Side-chain changes in a minibinder to a whitefly single-stranded DNA-binding protein

The target was the mitochondrial single-stranded DNA-binding protein of Bemisia tabaci.

Target sequence: MFSQTVYNLISKGRPCFRNQFVRSFCSPVGSNVEKSINEVRLLGRVGAEPEKRGSEEHPVVTFQLATDTSYRNSAGEITQKTEWHRIAVFRPKLRDTVYDYLQKGKRVYVAGRISYGSMTTESGSTVNLCSIIADDIIFLHS

Starting binder sequence: PSLEELLAANRRRRYNEKRREFEDLVWAIMAAREAGDDSEPYEREYAAAIEQYWDRVDPENYGIAERWMRENGLA

Backbone model:
């Protein structure tokens, strides 16, 4: 069974696959685009129910994620600091899963990338629009 | 509450509603780009809304919106 099919391929020679492999193997190697890394990993708790934003045709789901860190203050005491991160989910299946199932207080791991934006008011105040665009989310128990 | 307080509260509410509408256009632009779809209809709507809203309703906020668009590659 196996030998007849393999035998026919061997005895008749293989199609030249060099151009396809070389192009697949060599594409994007000579690209003019400079390599960079934009990766964020967060483990924290959801601060409020997710919201659907954007448009009906092009939606995004967003939520706030809280992380805690410890630091030593000027008095030498260990203090905890909570930081809030805006998570944006564009990928359709992940977005829909987050919207349908993620709840306030749940613990999640987020892998994604930072997207920056800032606005300075005419009064001098700055509005930061930094978001973490989620590539993957792992829903943890408790 | 005084008339001035009621008018101020209404202005804040209208401002927040407009801000949310602008934000949703920006979110839609980002979502279209992530999906590989054309974002230009949203970009045009955003540009038109900024010109109409900021230039006509609250000139003191014009610099904020324009700066934000430049920083995010929308203007």
């Amino acid at each position: 069974m196996f030998s007849q099919t393999v035998y026919n391929l061997i005895s008749k020679g293989r199609p030249c696959f060099r151009n396809q492999f070389v192009r697949s193997f060599c594409s994007p190697v000579g690209s003019n685009v400079e390599k960079s890394i934009n990766e964020v990993r967060l483990l924290g708790r959801v601060g409020a129910e997710p919201e659907k934003r954007g448009s009906e045709e092009h939606p995004v789901v967003t939520f706030q994620l809280a992380t805690d860190t410890s630091y030593r203050n000027s008095a030498g005491e260990i203090t905890q600091k909570t930081e809030w991160h805006r998570i944006a989910v564009f990928r359709p299946k992940l977005r829909d899963t987050v919207y349908d199932y993620l709840q306030k207080g749940k613990r999640v791991y987020v892998a994604g990338r930072i997207s920056y934006g800032s606005m300075t008011t005419e009064s001098g105040s700055t509005v930061n629009l930094c978001s973490i665009i989620a590539d993957d989310i792992i829903f943890l128990h408790s | 509450p005084s008339l001035e307080e009621l008018l101020a509260a209404n202005r804040r509410r209208r401002y927040n509603e407009k801000r949310r509408e602008f934000e949703d256009l920006v979110w839609a632009i980002m979502a279209a780009r992530e999906a590989g779809d054309d974002s230009e209809p949203y970009e045009r709507e955003y540009a038109a809304a900024i010109e109409q809203y900021w230039d006509r309703v609250d000139p003191e906020n014009y610099g904020i919106a324009e700066r934000w668009m430049r920083e995010n590659g929308l203007a």

All structures and binding effects described here came from computation, not experiment.

The first candidate combined E23R, Y42K and E60D. Predicted annotation: strongly affinity-reducing. No reliable binding pose emerged. Binder E23 had formed a salt bridge with target R53, which an arginine would be expected to repel, and binder Y42 had hydrogen-bonded to and rested against target S55 and H58. Binder E60 had no stable contact. Either lost interaction could have mattered, and the starting design remained the current lead.

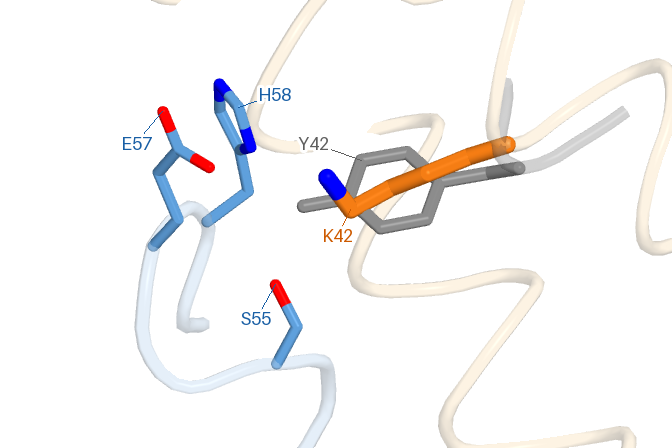
Y42K overlaid on the earlier pose near target S55, E57 and H58, with the old side chain gray, the new one orange and target residues blue. Here and below, any dashes link polar atoms that lie close in one sampled model; only those that persist from model to model count as bonds in the text.

For I64V, the computed call was that binding was flat. Neither isoleucine nor the smaller valine made a lasting target contact from this site in the second helix, although the pose moved. The change was not kept.

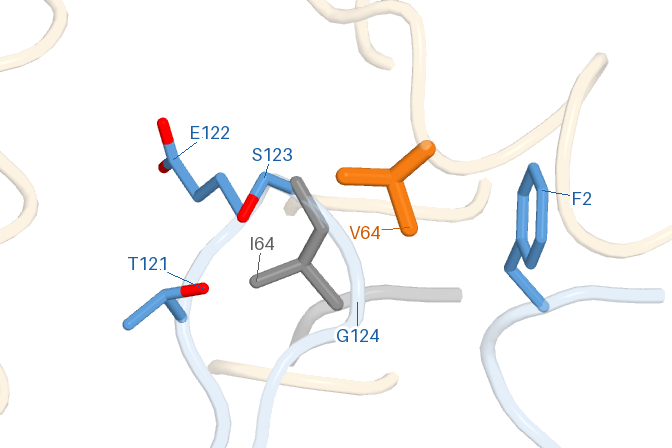
I64V near target F2 and T121 to G124.

Predicted affinity after D24E stood far below that of the current lead. In the first helix, binder D24 had formed a salt bridge with target R53 and lain against G54, hydrogen-bonding to its backbone. The glutamate variant could not be placed with confidence. Since the charge was preserved, the extra methylene probably carried the carboxylate beyond the spot where it could serve both partners.

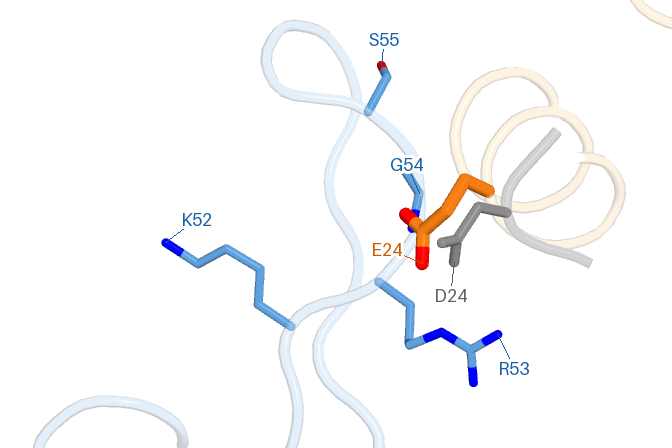
D24E beside target K52, R53, G54 and S55.

The combination of R20E, A32Q and E34Q was annotated as sharply affinity-reducing in the prediction, and it yielded no dependable pose. Binder R20 had paired with target E51 while lying against the like-charged R53, so glutamate there could have replaced attraction to E51 with repulsion. Binder A32 had touched target H58, and binder E34 had contacted target F90 and formed a salt bridge with R113. The separate effects were unresolved.

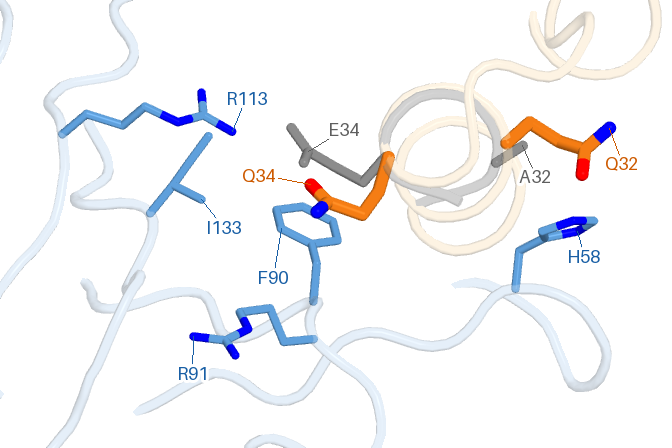
E34Q and A32Q near target H58, F90 and R113.

The call for W27D was that modelled binding was far down. Binder W27 had spread from the first helix across target R53, V60, T62, R86, A88 and F90, whereas the aspartate variant found no convincing pose. A small carboxylate, even with arginines nearby, apparently could not replace the broad surface of the indole ring.

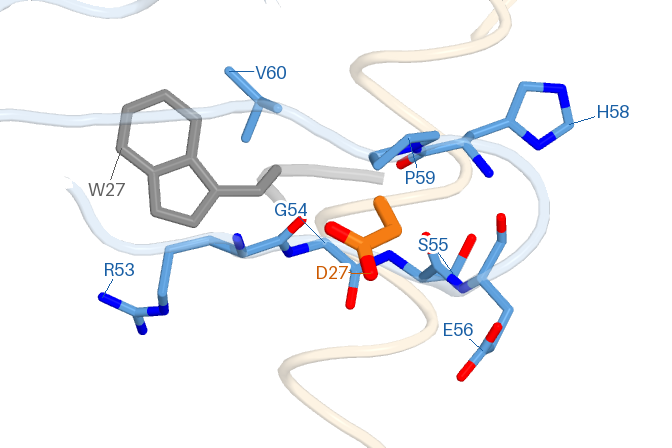
W27D near target R53, H58, P59 and V60.

After A28S and R56E, computed affinity stood above that of the current lead. Binder A28 had simply rested against target G54; in the shifted pose, serine donated or accepted a hydrogen bond at the backbone of target S55. A small hydroxyl plausibly suited this close approach to the main chain. Binder position 56 had no persistent contact before or after, though its charge reversal may have contributed. This candidate became the current lead.

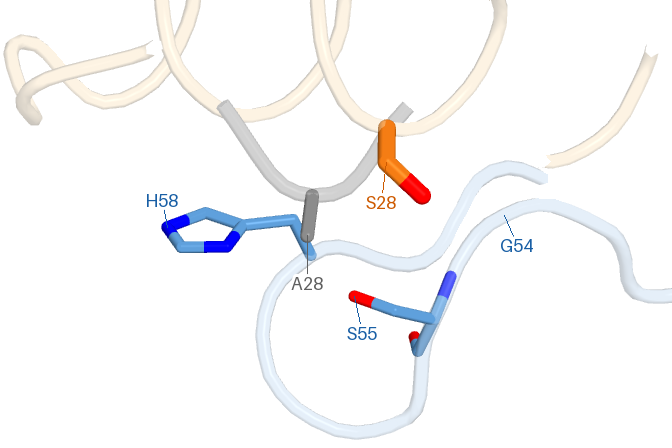
A28S beside target G54, S55 and H58.

The predicted annotation for E34L, Y42V and Y46F together was affinity-reducing. Binder L34 still met target F90 but lacked the salt bridge to R113. Binder V42 only grazed target H58, without tyrosine's hydrogen bonds to S55 and H58, and binder F46 lost the contacts Y46 had made with target M119 and V127. As the pose moved, binder S28 added a hydrogen bond to target S55, while binder D37 stopped packing against H58. The lost polar bonds and packing seemed to outweigh that gain.

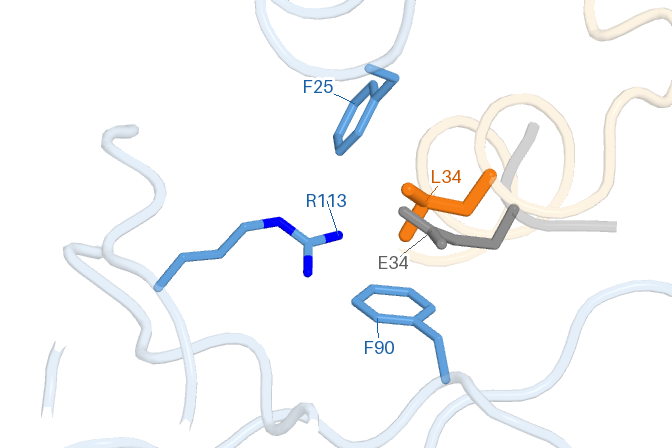
E34L near target F25, F90 and R113.

For Y46F, I50V and W54F, all in the second helix, the modelled call was that binding was down. Binder F46 kept target M119 and added F17 and F21. Positions 50 and 54, previously without stable contacts, also engaged the target in a new pose: V50 met I10, P15 and F17, and F54 met I10, G13, R14 and P15. Binder D55 and D58 gained salt bridges to target R14. These added contacts did not explain the decline, and the changes were dropped.

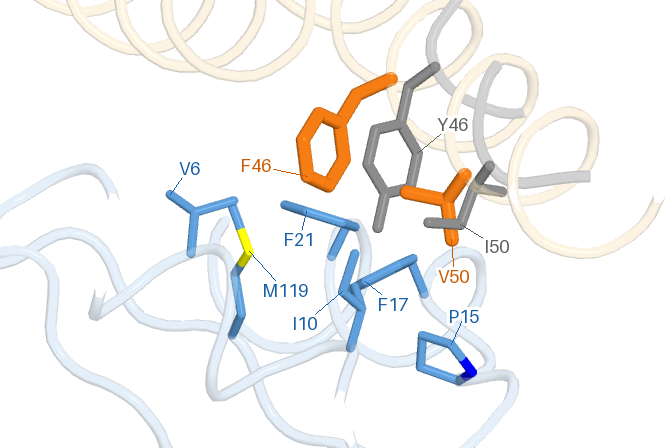
Y46F and I50V near target I10, P15, F17, F21 and M119.

With D58I, G63P and N72R, expected affinity rose above that of the current lead. Binder D58 had lacked a steady partner, but isoleucine lay against target S11 and R14. The pose changed, bringing binder L3 against target V6 and L9, and binder E4 against L9. Binder positions 63 and 72 had no lasting contacts in either design. A nonpolar side chain at 58 may have helped seat the target's N-terminal region, but its effect was not isolated. All three changes were carried forward.

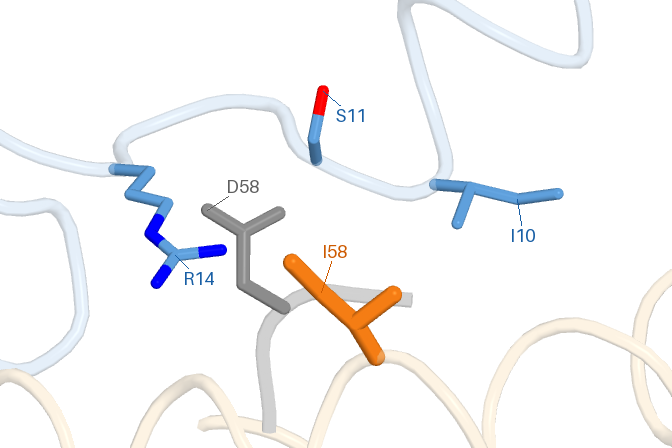
D58I beside target I10, S11 and R14.

M69L was annotated as affinity-neutral in the prediction. Binder M69 had leaned on target F2, whereas leucine just brushed V6, and binder W54 picked up a contact with target S11. These small differences may have balanced out. Methionine was retained.

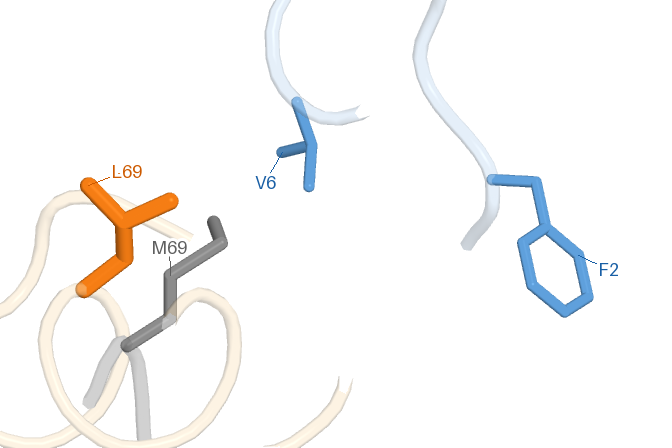
M69L near target F2 and V6.

The call for E45R was that predicted binding was level. Neither side chain engaged the target steadily from this second-helix site, which probably explained why a charge reversal mattered so little. The current lead was unchanged.

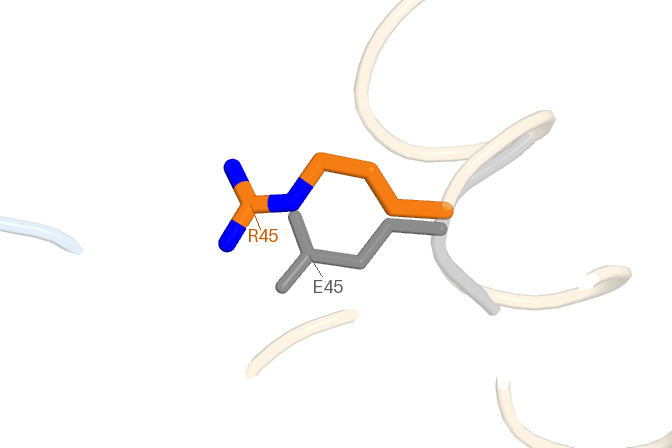
E45R, with no target residue close enough to be drawn.

Modelled affinity after I29M, A31F and E66Y fell well below that of the current lead, and no trustworthy pose was obtained. Binder A31 had fitted against target H58 and F90, where a phenyl ring may have been too bulky. Binder E66 had contacted target F2, and binder I29 had no regular partner. Crowding at 31 was a plausible cause, but was not tested alone.

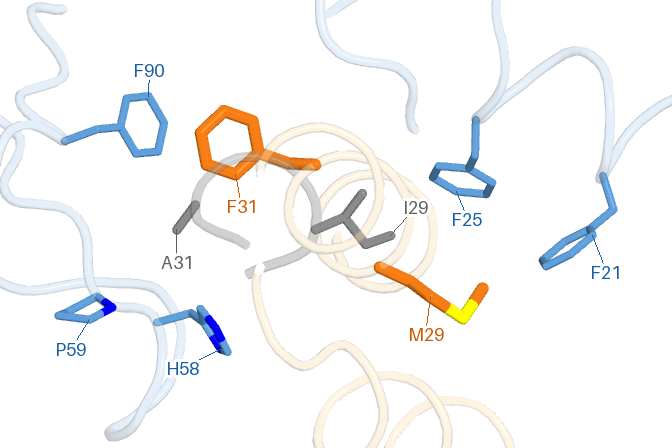
A31F and I29M near target F21, F25, H58 and F90.

The computed annotation for E66A was affinity-reducing. Alanine lost the contact that binder E66 had made with target F2. The pose also shifted, and binder L3 and E4 came away from the target helix bearing V6 and L9. The glutamate may therefore have helped hold the target's N-terminal region in place.

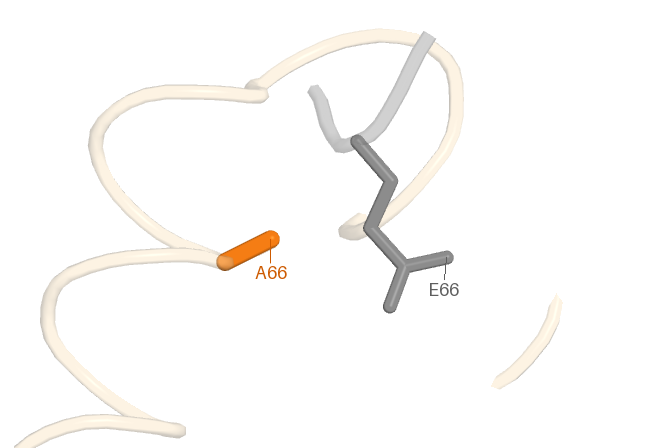
E66A, with no target residue near enough to be shown.

For W54E, the prediction was that binding was down. Binder W54 had covered target G13, R14 and P15. In an altered pose, glutamate instead hydrogen-bonded to target T121 and S123, and binder L3 and E4 again lost their hold on the target helix. The new polar bonds apparently did not compensate for the lost packing, and tryptophan was kept.

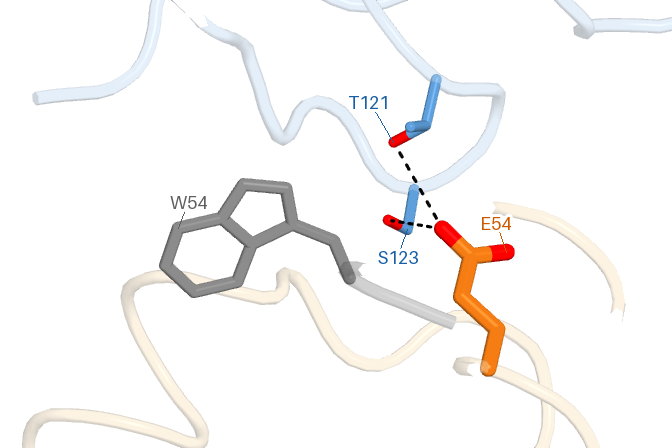
W54E near target T121 and S123.

Predicted affinity after E34Q alone stood about level with that of the current lead. Glutamine preserved the contact with target F90 and replaced the salt bridge to R113 with a hydrogen bond, while binder W54 gained contact with target S11. A charge at 34 thus seemed dispensable, suggesting that R20E or A32Q weighed more in the earlier combination, albeit on a different background. Glutamate was retained.

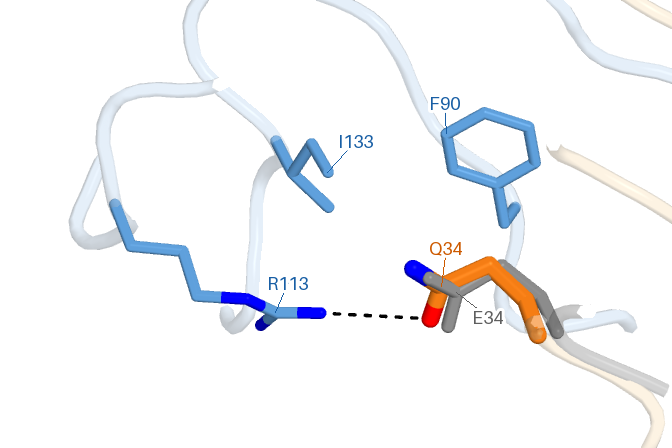
E34Q beside target F90, R113 and I133.

F22Y received a predicted annotation of affinity-enhancing. Binder F22, in the first helix, had no steady contact, and tyrosine touched target M119 only lightly. Binder E23 gained packing against M119, while binder V26 and Y46 lost theirs, and binder E51 left target F17. These rearrangements offered no clear explanation for the gain. The change was kept.

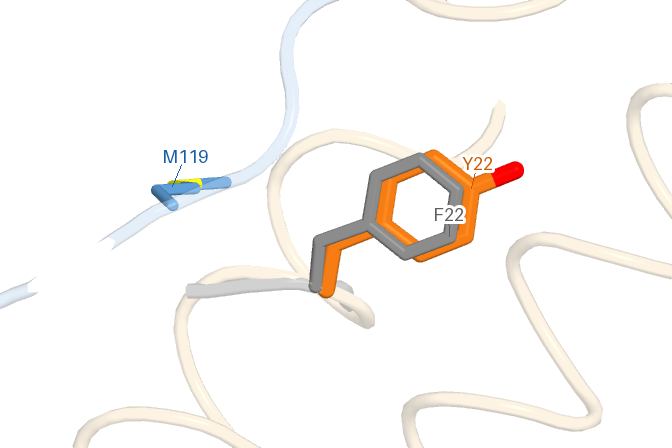
F22Y near target M119.

This candidate was the best overall. It carried F22Y, A28S, R56E, D58I, G63P and N72R, had a confidently modelled interface, and was predicted to bind far better than the starting design.

Final binder sequence: PSLEELLAANRRRRYNEKRREYEDLVWSIMAAREAGDDSEPYEREYAAAIEQYWDEVIPENYPIAERWMRERGLA

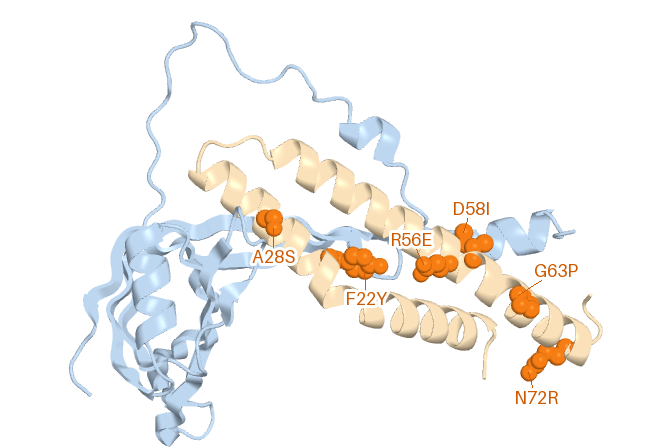
The final complex, with the target pale blue, the binder pale orange and side chains that differ from the start shown as orange spheres.

Overall, the predictions favored a first helix with a large aromatic residue, W27, across the target's strands and F90, and a short acid, D24, at target R53 and G54. These had the clearest support from single changes. Evidence from combined changes was less direct, but was consistent with an acid at binder 23 facing R53, serine at 28 beside the S55 backbone, small residues at 31 and 32 against H58, and tyrosine at 42 bonding to S55 and H58. Binder position 34 accepted glutamate or glutamine, both able to reach target R113.

At the target's N-terminal region, the predictions favored the bulky W54 over G13 to P15, the nonpolar I58 near I10, S11 and R14, and glutamate over alanine at binder 66. They argued against lengthening D24 or placing an acid at 27 or 54 and, less directly, against reversing the charges at 20 and 23 or enlarging 31. The changes tested at 45, 64 and 69 made little difference, and added contacts alone did not ensure stronger predicted binding.